The binding site on this nucleotidyltransferase from Cyanophyceae poses a problem of mixed chemistry. Nonpolar side chains at the start of a helix lie beside exposed backbone and charged groups of both signs. A binder must cover the greasy surface while offering partners to the polar groups it draws away from water.

Target sequence: MIGIHKTPSLTADTILESLREMFPQIQKQYQISTLGILGSYVRGEATEASDIDLLIEFQPDIRFGLIAYCQLENYLSEKLGKQVDLVTKDGLKPDVGENILKEVVYL

Starting binder, a 90-residue minibinder: PSELERFLRSILETALRELRENGAAKAVEVVLAKLDRVESDDEDVRFHKSQTVEYLLIIRAQKTAAEKRRNMMSAIRGLRQILYAAIAAQ

Co-folded model of the target and the binder:
């Protein structure tokens, strides 16, 4: 047998499980109200090349800036072992955002 | 659109053009100089401006052009955050 040891495959469910374990800490640190998965992982179309697309929302009146954005995105990428593309509602084009939000799977 | 919104769109266009034509180091300097002229009483605009300026200063300190170029795309996100805050303040 060729000794190929594969890491556990990533699915929307395993990503959600990992995020649930991390969520209390990141929620407190970044004052997050909502976290969800969207994109190819939700549609069952993800490949080894696919980035993990996450939707994040914050508590009302929370100001989330570029420095924290980059830090959180890098942290999640490191913890999940794949590049994370962190998305906020205000970062979506209006027409694309409406369609994308329909597919989101929340924690 | 307001004068601030038009100026911010111009900065974004300038950033992308400078990055394409003259490289990330030049783009950082041009964008920093233009952002210095952005003024607003809106707290979100001021916040996102300060975050983007801070990030551009980090890029300026990076040693390689490749790293500067890669991180300049994150700075473009910062410029958009300023713009969207300005639009929302109208």

The starting binder engages mainly through its third helix, which runs past the target's Arg63, Phe64 and Gly65 to Leu66, Ile67 and Cys70. Its fourth helix reaches the target's Leu66, Tyr69 and Glu73. All structures and outcomes described here come from computation, and none has been checked by experiment.

## Variant 1: Y55I

The binder's Tyr55, on helix 3, rests against the target's Leu66, Ile67 and Cys70. With Y55I, predicted affinity falls. No reliable pose emerges, but isoleucine, though hydrophobic, is probably too short to cover the same patch. The starting design is kept.

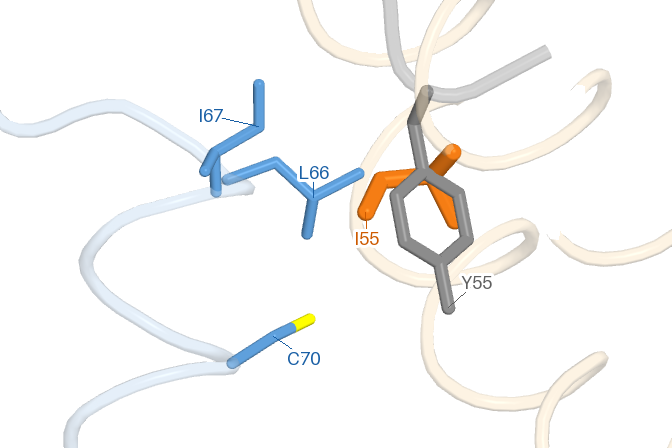
Y55I beside the target's Leu66, Ile67 and Cys70, with the old side chain gray, the new one orange and target residues blue. Throughout, dashed lines are the polar contacts of just the one model drawn; the text goes by what most predictions agree on, which may be fewer bonds.

## Variant 2: F47L

F47L replaces the helix 3 ring that lies along the target's Arg63, Phe64 and Gly65. Predicted binding is much weaker, and the binder's placement becomes uncertain. A flat ring may fit against this loop in a way that branched leucine cannot.

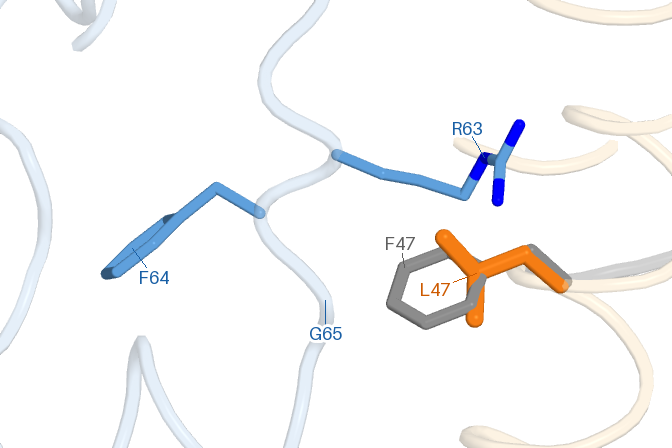
F47L, overlaid on the earlier pose, with the target's Arg63, Phe64 and Gly65.

## Variant 3: Q51N, E54R, I58L

All three mutated binder residues face the target's Ile67. Gln51 contacts it and Gly65 and hydrogen-bonds to the Ile67 backbone; Glu54 leans on it, and Ile58 only grazes it. Computed binding goes down sharply, leaving no trustworthy pose. The shorter asparagine may miss the backbone, although its effect cannot be separated from the others.

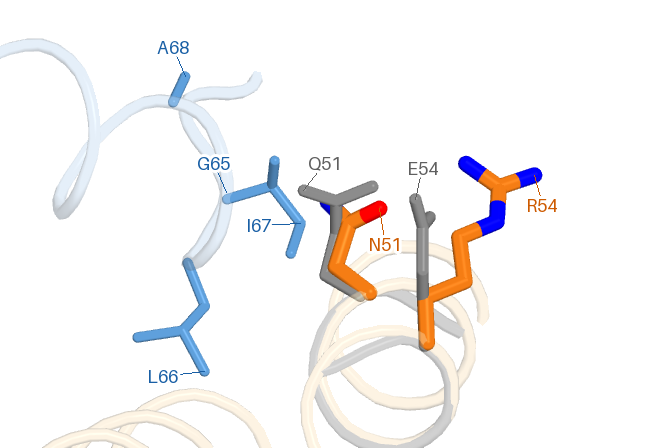
Q51N and E54R, superimposed on the earlier pose, near the target's Gly65 to Ala68.

## Variant 4: F47V, Q51A, R77Q

Here the binder's Phe47 and Gln51 are shortened together with Arg77 on helix 4. That arginine touches the target's Leu66 and Tyr69, hydrogen-bonds to Tyr69 and forms a salt bridge with Glu73. The predicted loss is large, and the complex is poorly defined. Removing a ring, an amide and a charge at once plausibly leaves too little to hold it.

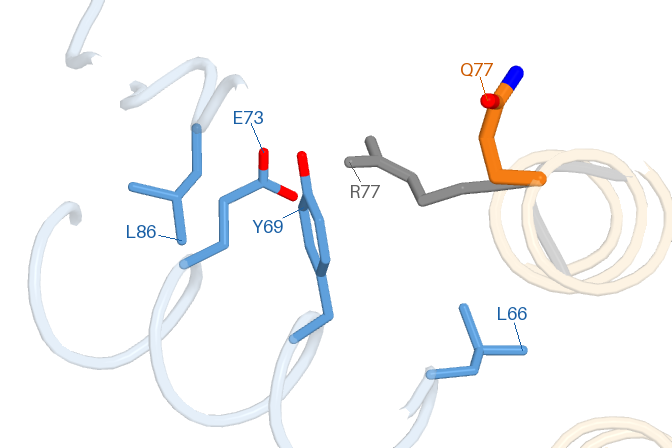
R77Q, placed on the earlier pose, among the target's Leu66, Tyr69, Glu73 and Leu86.

## Variant 5: E43R, F47E, Q81M

The binder's Glu43 pairs with the target's Arg63, Phe47 covers the adjoining loop, and Gln81 brushes the target's Phe64, Leu66 and Tyr69. Mutating all three lowers predicted affinity steeply. Without a dependable pose, charge repulsion at Arg63 and loss of the ring are both possible causes.

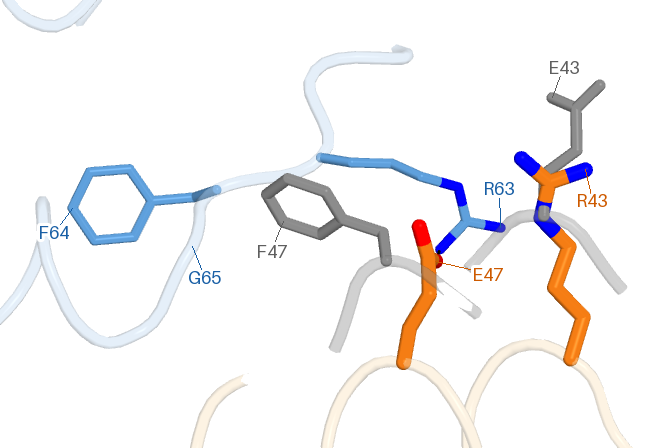
F47E and E43R beside the target's Arg63, Phe64 and Gly65.

## Variant 6: Q51W, Y55V, R77H

These mutations alter the binder's backbone-bonding Gln51, the Tyr55 ring over the target's nonpolar patch, and the Arg77 that pairs with the target's Glu73. Predicted binding is far weaker, with no settled arrangement of the chains. Valine may share isoleucine's shortcoming at position 55, but no single mutation can be blamed.

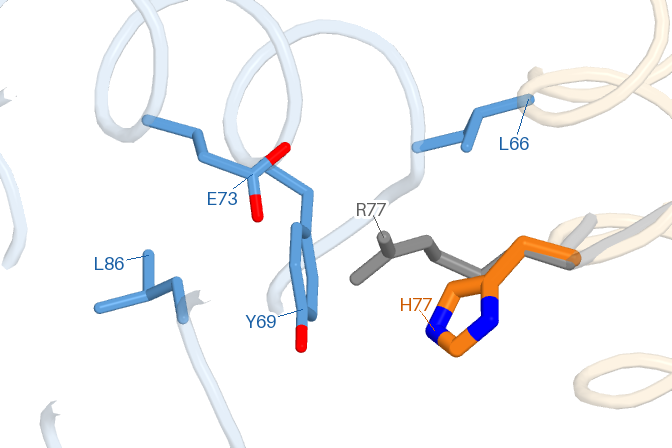
R77H, mapped onto the earlier pose, with the target's Leu66, Tyr69, Glu73 and Leu86.

## Variant 7: Q51Y

Q51Y alone replaces the binder amide that bonds to the backbone of the target's Ile67. A large predicted loss follows, and the binder cannot be placed reliably. Backbone NH groups at the start of a helix lack partners within it, and a bulky ring probably cannot approach them as glutamine does.

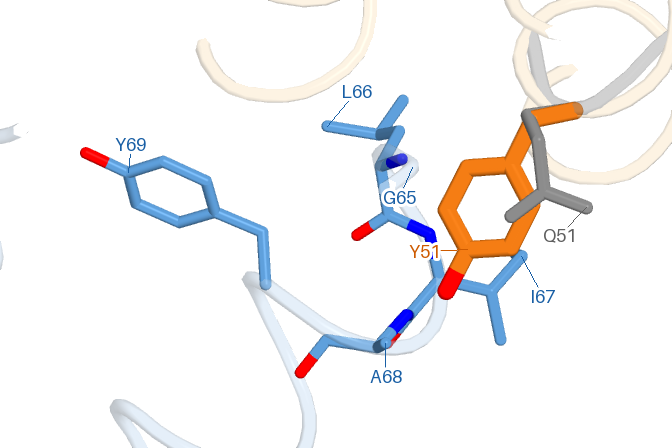
Q51Y, overlaid on the earlier pose, against the target's Gly65 to Tyr69.

## Variant 8: E54W

The binder's Glu54, which leans on the target's Ile67, becomes tryptophan. Computed binding is essentially unchanged. The new ring touches the same residue and gains no other partner, suggesting that extra bulk here buys little. The starting design remains the best design so far.

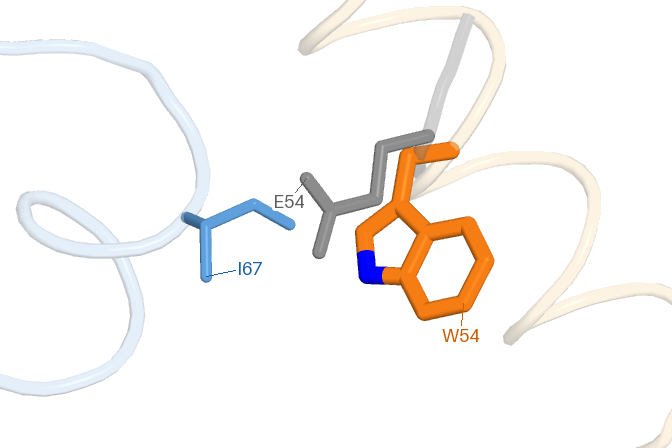
E54W next to the target's Ile67.

## Variant 9: D44E, T52N, R77H

The binder's Asp44 forms a salt bridge with the target's Arg63, Thr52 skims the target's Leu66, and Arg77 engages the target's Leu66, Tyr69 and Glu73. With all three mutated, predicted affinity rises substantially, and this becomes the best design so far.

Glu44 retains the salt bridge, and Asn52 still only skims Leu66. His77 hydrogen-bonds to the target's Glu73 and Leu86 backbone and lies against Asp85 and Leu86. Elsewhere on helix 4, Ala75 now meets the target's Leu66, and Gln81 meets its Tyr69 and Val87. Closer seating of this helix may explain the gain, but this variant cannot show which mutation is responsible.

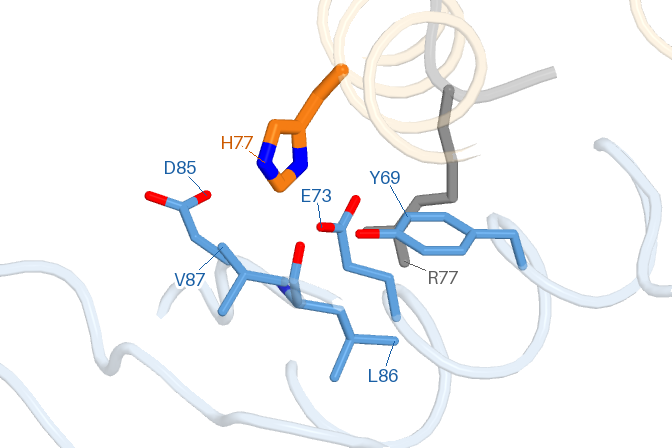
R77H, with the old binder laid onto the new pose, near the target's Tyr69, Glu73 and Asp85 to Val87.

## Variant 10: F47L

F47L is now made in the updated binder, where Phe47 contacts the target's Arg63 and Gly65. Computed binding goes down. Leucine keeps no persistent contact with the target, supporting the idea that this loop needs the ring's reach and flat face.

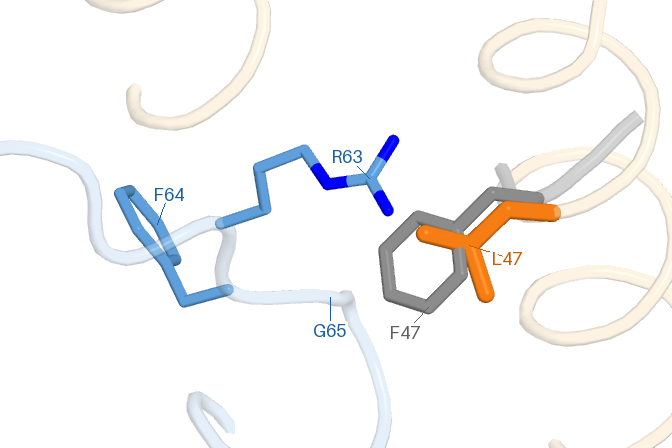
F47L beside the target's Arg63, Phe64 and Gly65.

## Variant 11: N52H, A75K, Y84S

The binder's Asn52 lies at the fringe of the target's Leu66, Ala75 sits against that leucine, and Tyr84 covers the target's Gly91. Changing them together brings a heavy predicted loss and no credible pose. Lysine may crowd a nonpolar space and serine may leave Gly91 uncovered, though neither is tested alone.

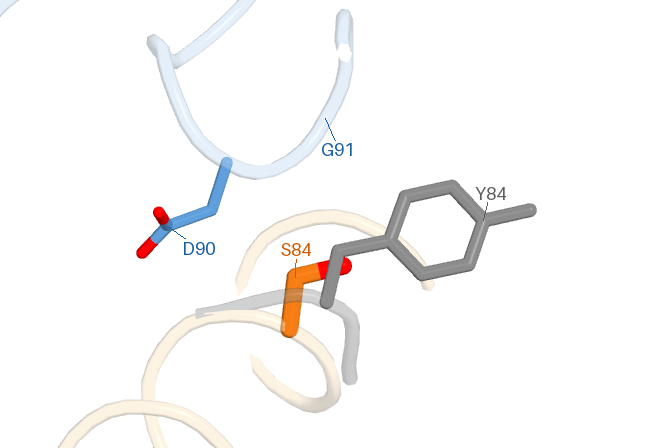
Y84S near the target's Asp90 and Gly91.

## Variant 12: F47L, Q51E, E54W

Alongside the binder's Phe47 on the target loop and Glu54 on the target's Ile67, this variant mutates Gln51, which now bonds to the backbone of both Leu66 and Ile67. Predicted affinity falls a long way. Glu51 touches Ile67 but makes neither hydrogen bond, Leu47 and Trp54 hold no lasting contacts, and the binder's Gln81 leaves the target's Val87. The drop exceeds that of F47L alone in this binder, so the lost backbone bonds may contribute.

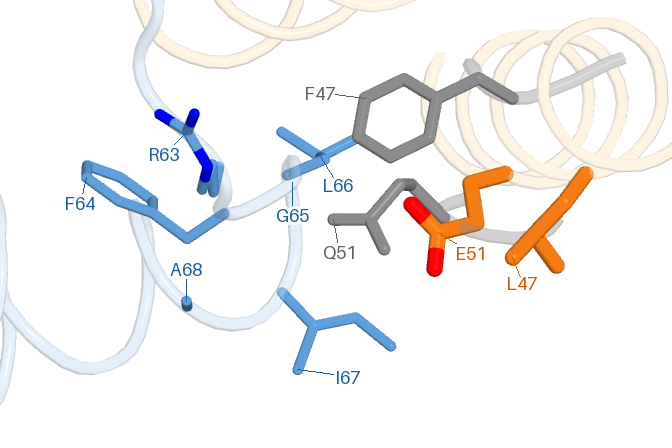
Q51E and F47L along the target's Arg63 to Ala68.

## Variant 13: F47L, N52F, E54A

F47L is combined with mutations of the binder's Asn52, marginally in contact with the target's Leu66, and Glu54, which rests on its Ile67. Predicted binding is again much weaker.

Phe52 does settle against Leu66, as does the binder's Leu79, and the binder's Asn71 and Ser74 gain hydrogen bonds to the target's Asn74 and Glu73, respectively. However, Leu47 and Ala54 scarcely reach the target, Gln81 loses its bond to the target's Thr88, and Ile82 leaves the target's Gly65. The new contacts apparently cannot offset those lost.

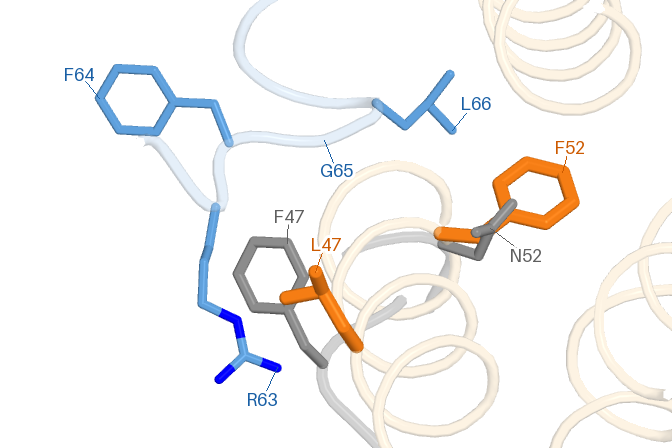
F47L and N52F beside the target's Arg63 to Leu66.

## Variant 14: F47Q, H48V, S74R

Besides the loop-covering Phe47, two lightly engaged binder residues change: His48, near the target's Phe64 and Gly65, and Ser74, near its Cys70, Glu73 and Asn74. Computed binding drops markedly, and the pose is unresolved. Losing the ring is a likely factor, so the worth of an arginine near Glu73 remains unclear.

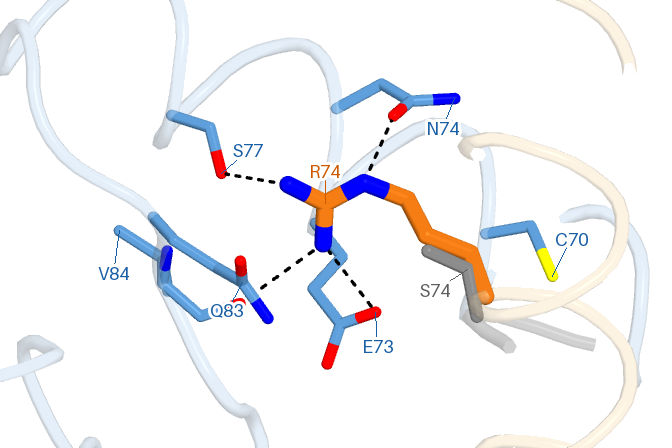
S74R near the target's Cys70, Glu73 and Asn74.

## Variant 15: E44D

E44D returns the binder's Glu44, paired with the target's Arg63, to the original aspartate. The predicted loss is large. The salt bridge survives, but the pose shifts: the binder's His77 gains contact with the target's Tyr69, while Ala75 loses Leu66 and Gln81 loses Tyr69 and Val87. Glutamate's extra methylene probably lets the salt bridge form with helix 4 properly seated. This isolates Glu44 as an important part of the gain in variant 9, and it is retained.

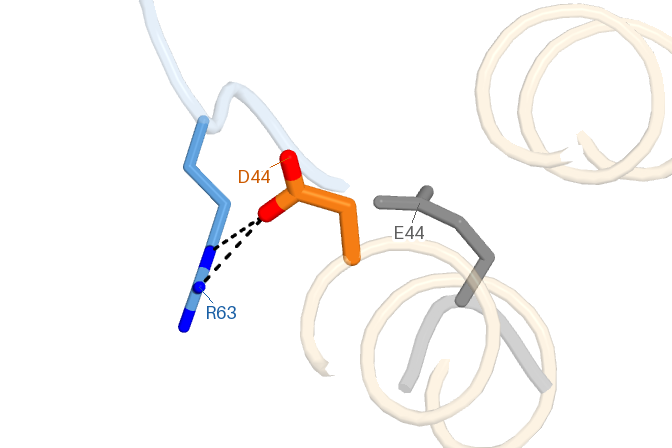
E44D beside the target's Arg63.

## Variant 16: G78L

G78L adds a side chain on helix 4 where the binder's Gly78 lies just within reach of the target's Leu66 and Tyr69. Predicted affinity falls sharply, and no convincing complex forms in the model. The glycine's slight contact probably conceals a space too tight for leucine.

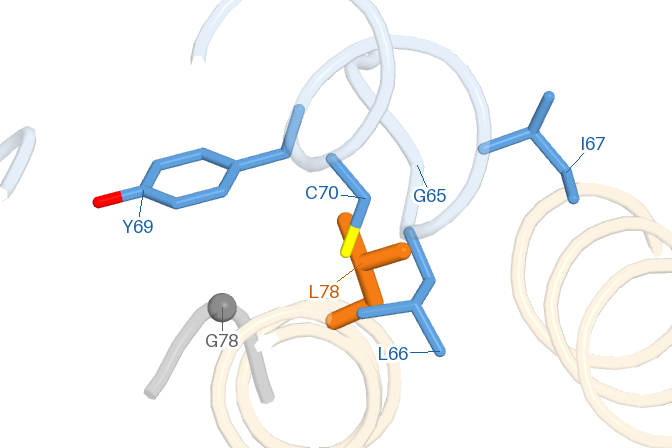
G78L, superimposed on the earlier pose, facing the target's Leu66 and Tyr69.

## Variant 17: H77R

H77R restores arginine where the binder's His77 bonds to the target's Glu73 and Leu86 backbone and touches Asp85 and Leu86. Computed binding goes up, and the mutation is carried forward. Arg77 lies against the target's Tyr69 and forms salt bridges with both Glu73 and Asp85, while the binder's Ser74 gains a hydrogen bond to Glu73. A long cation seems better suited to this acidic pair than a mostly neutral histidine, so the gain in variant 9 apparently did not need R77H.

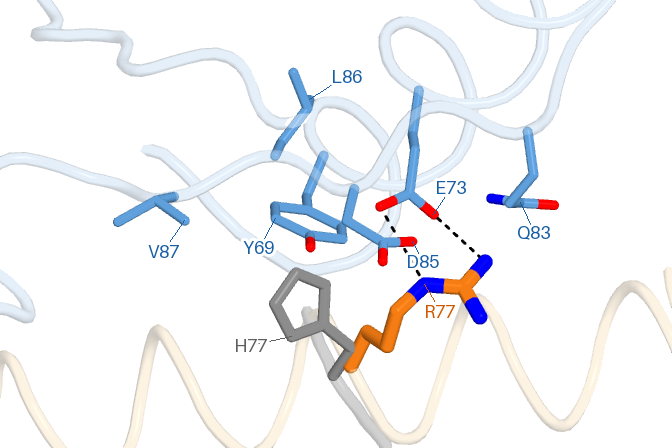
H77R among the target's Tyr69, Glu73 and Asp85.

## What the target wants

Variant 17 is the best design overall, with a confidently modelled interface and much stronger predicted binding than the start. It differs from the start only by D44E and T52N.

Final binder: PSELERFLRSILETALRELRENGAAKAVEVVLAKLDRVESDDEEVRFHKSQNVEYLLIIRAQKTAAEKRRNMMSAIRGLRQILYAAIAAQ

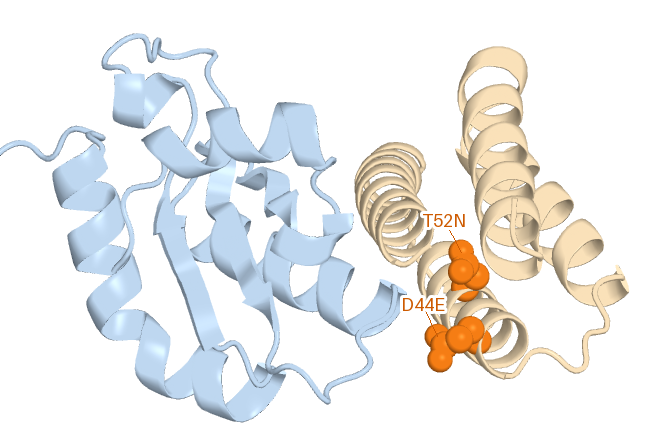
The whole final complex, with the target pale blue, the binder pale orange and side chains that differ from the start as orange spheres.

On binder helix 3, the predictions favor acidic residues at 43 and 44 facing the target's Arg63, with glutamate preferred to aspartate at 44. They favor Phe47 over the target loop, Gln51 bonding to the Leu66 and Ile67 backbone, and Tyr55 across Leu66, Ile67 and Cys70. Position 54 tolerates tryptophan without benefit. Asn52 contacts Leu66 in the final model, but its own contribution is never isolated.

On helix 4, they favor arginine at 77 between the target's Glu73 and Asp85, and glycine at 78. Ala75 and Ile82 against the target's Leu66, Gln81 bonding to its Thr88, and Tyr84 over its Gly91 extend the modelled interface, although none is tested singly.

The changes to avoid, by these predictions, are aliphatic replacements for the rings at 47 and 55, a ring at 51, a shorter acid at 44 and bulk at 78. At this site, side-chain length and shape appear to matter as much as charge or hydrophobicity.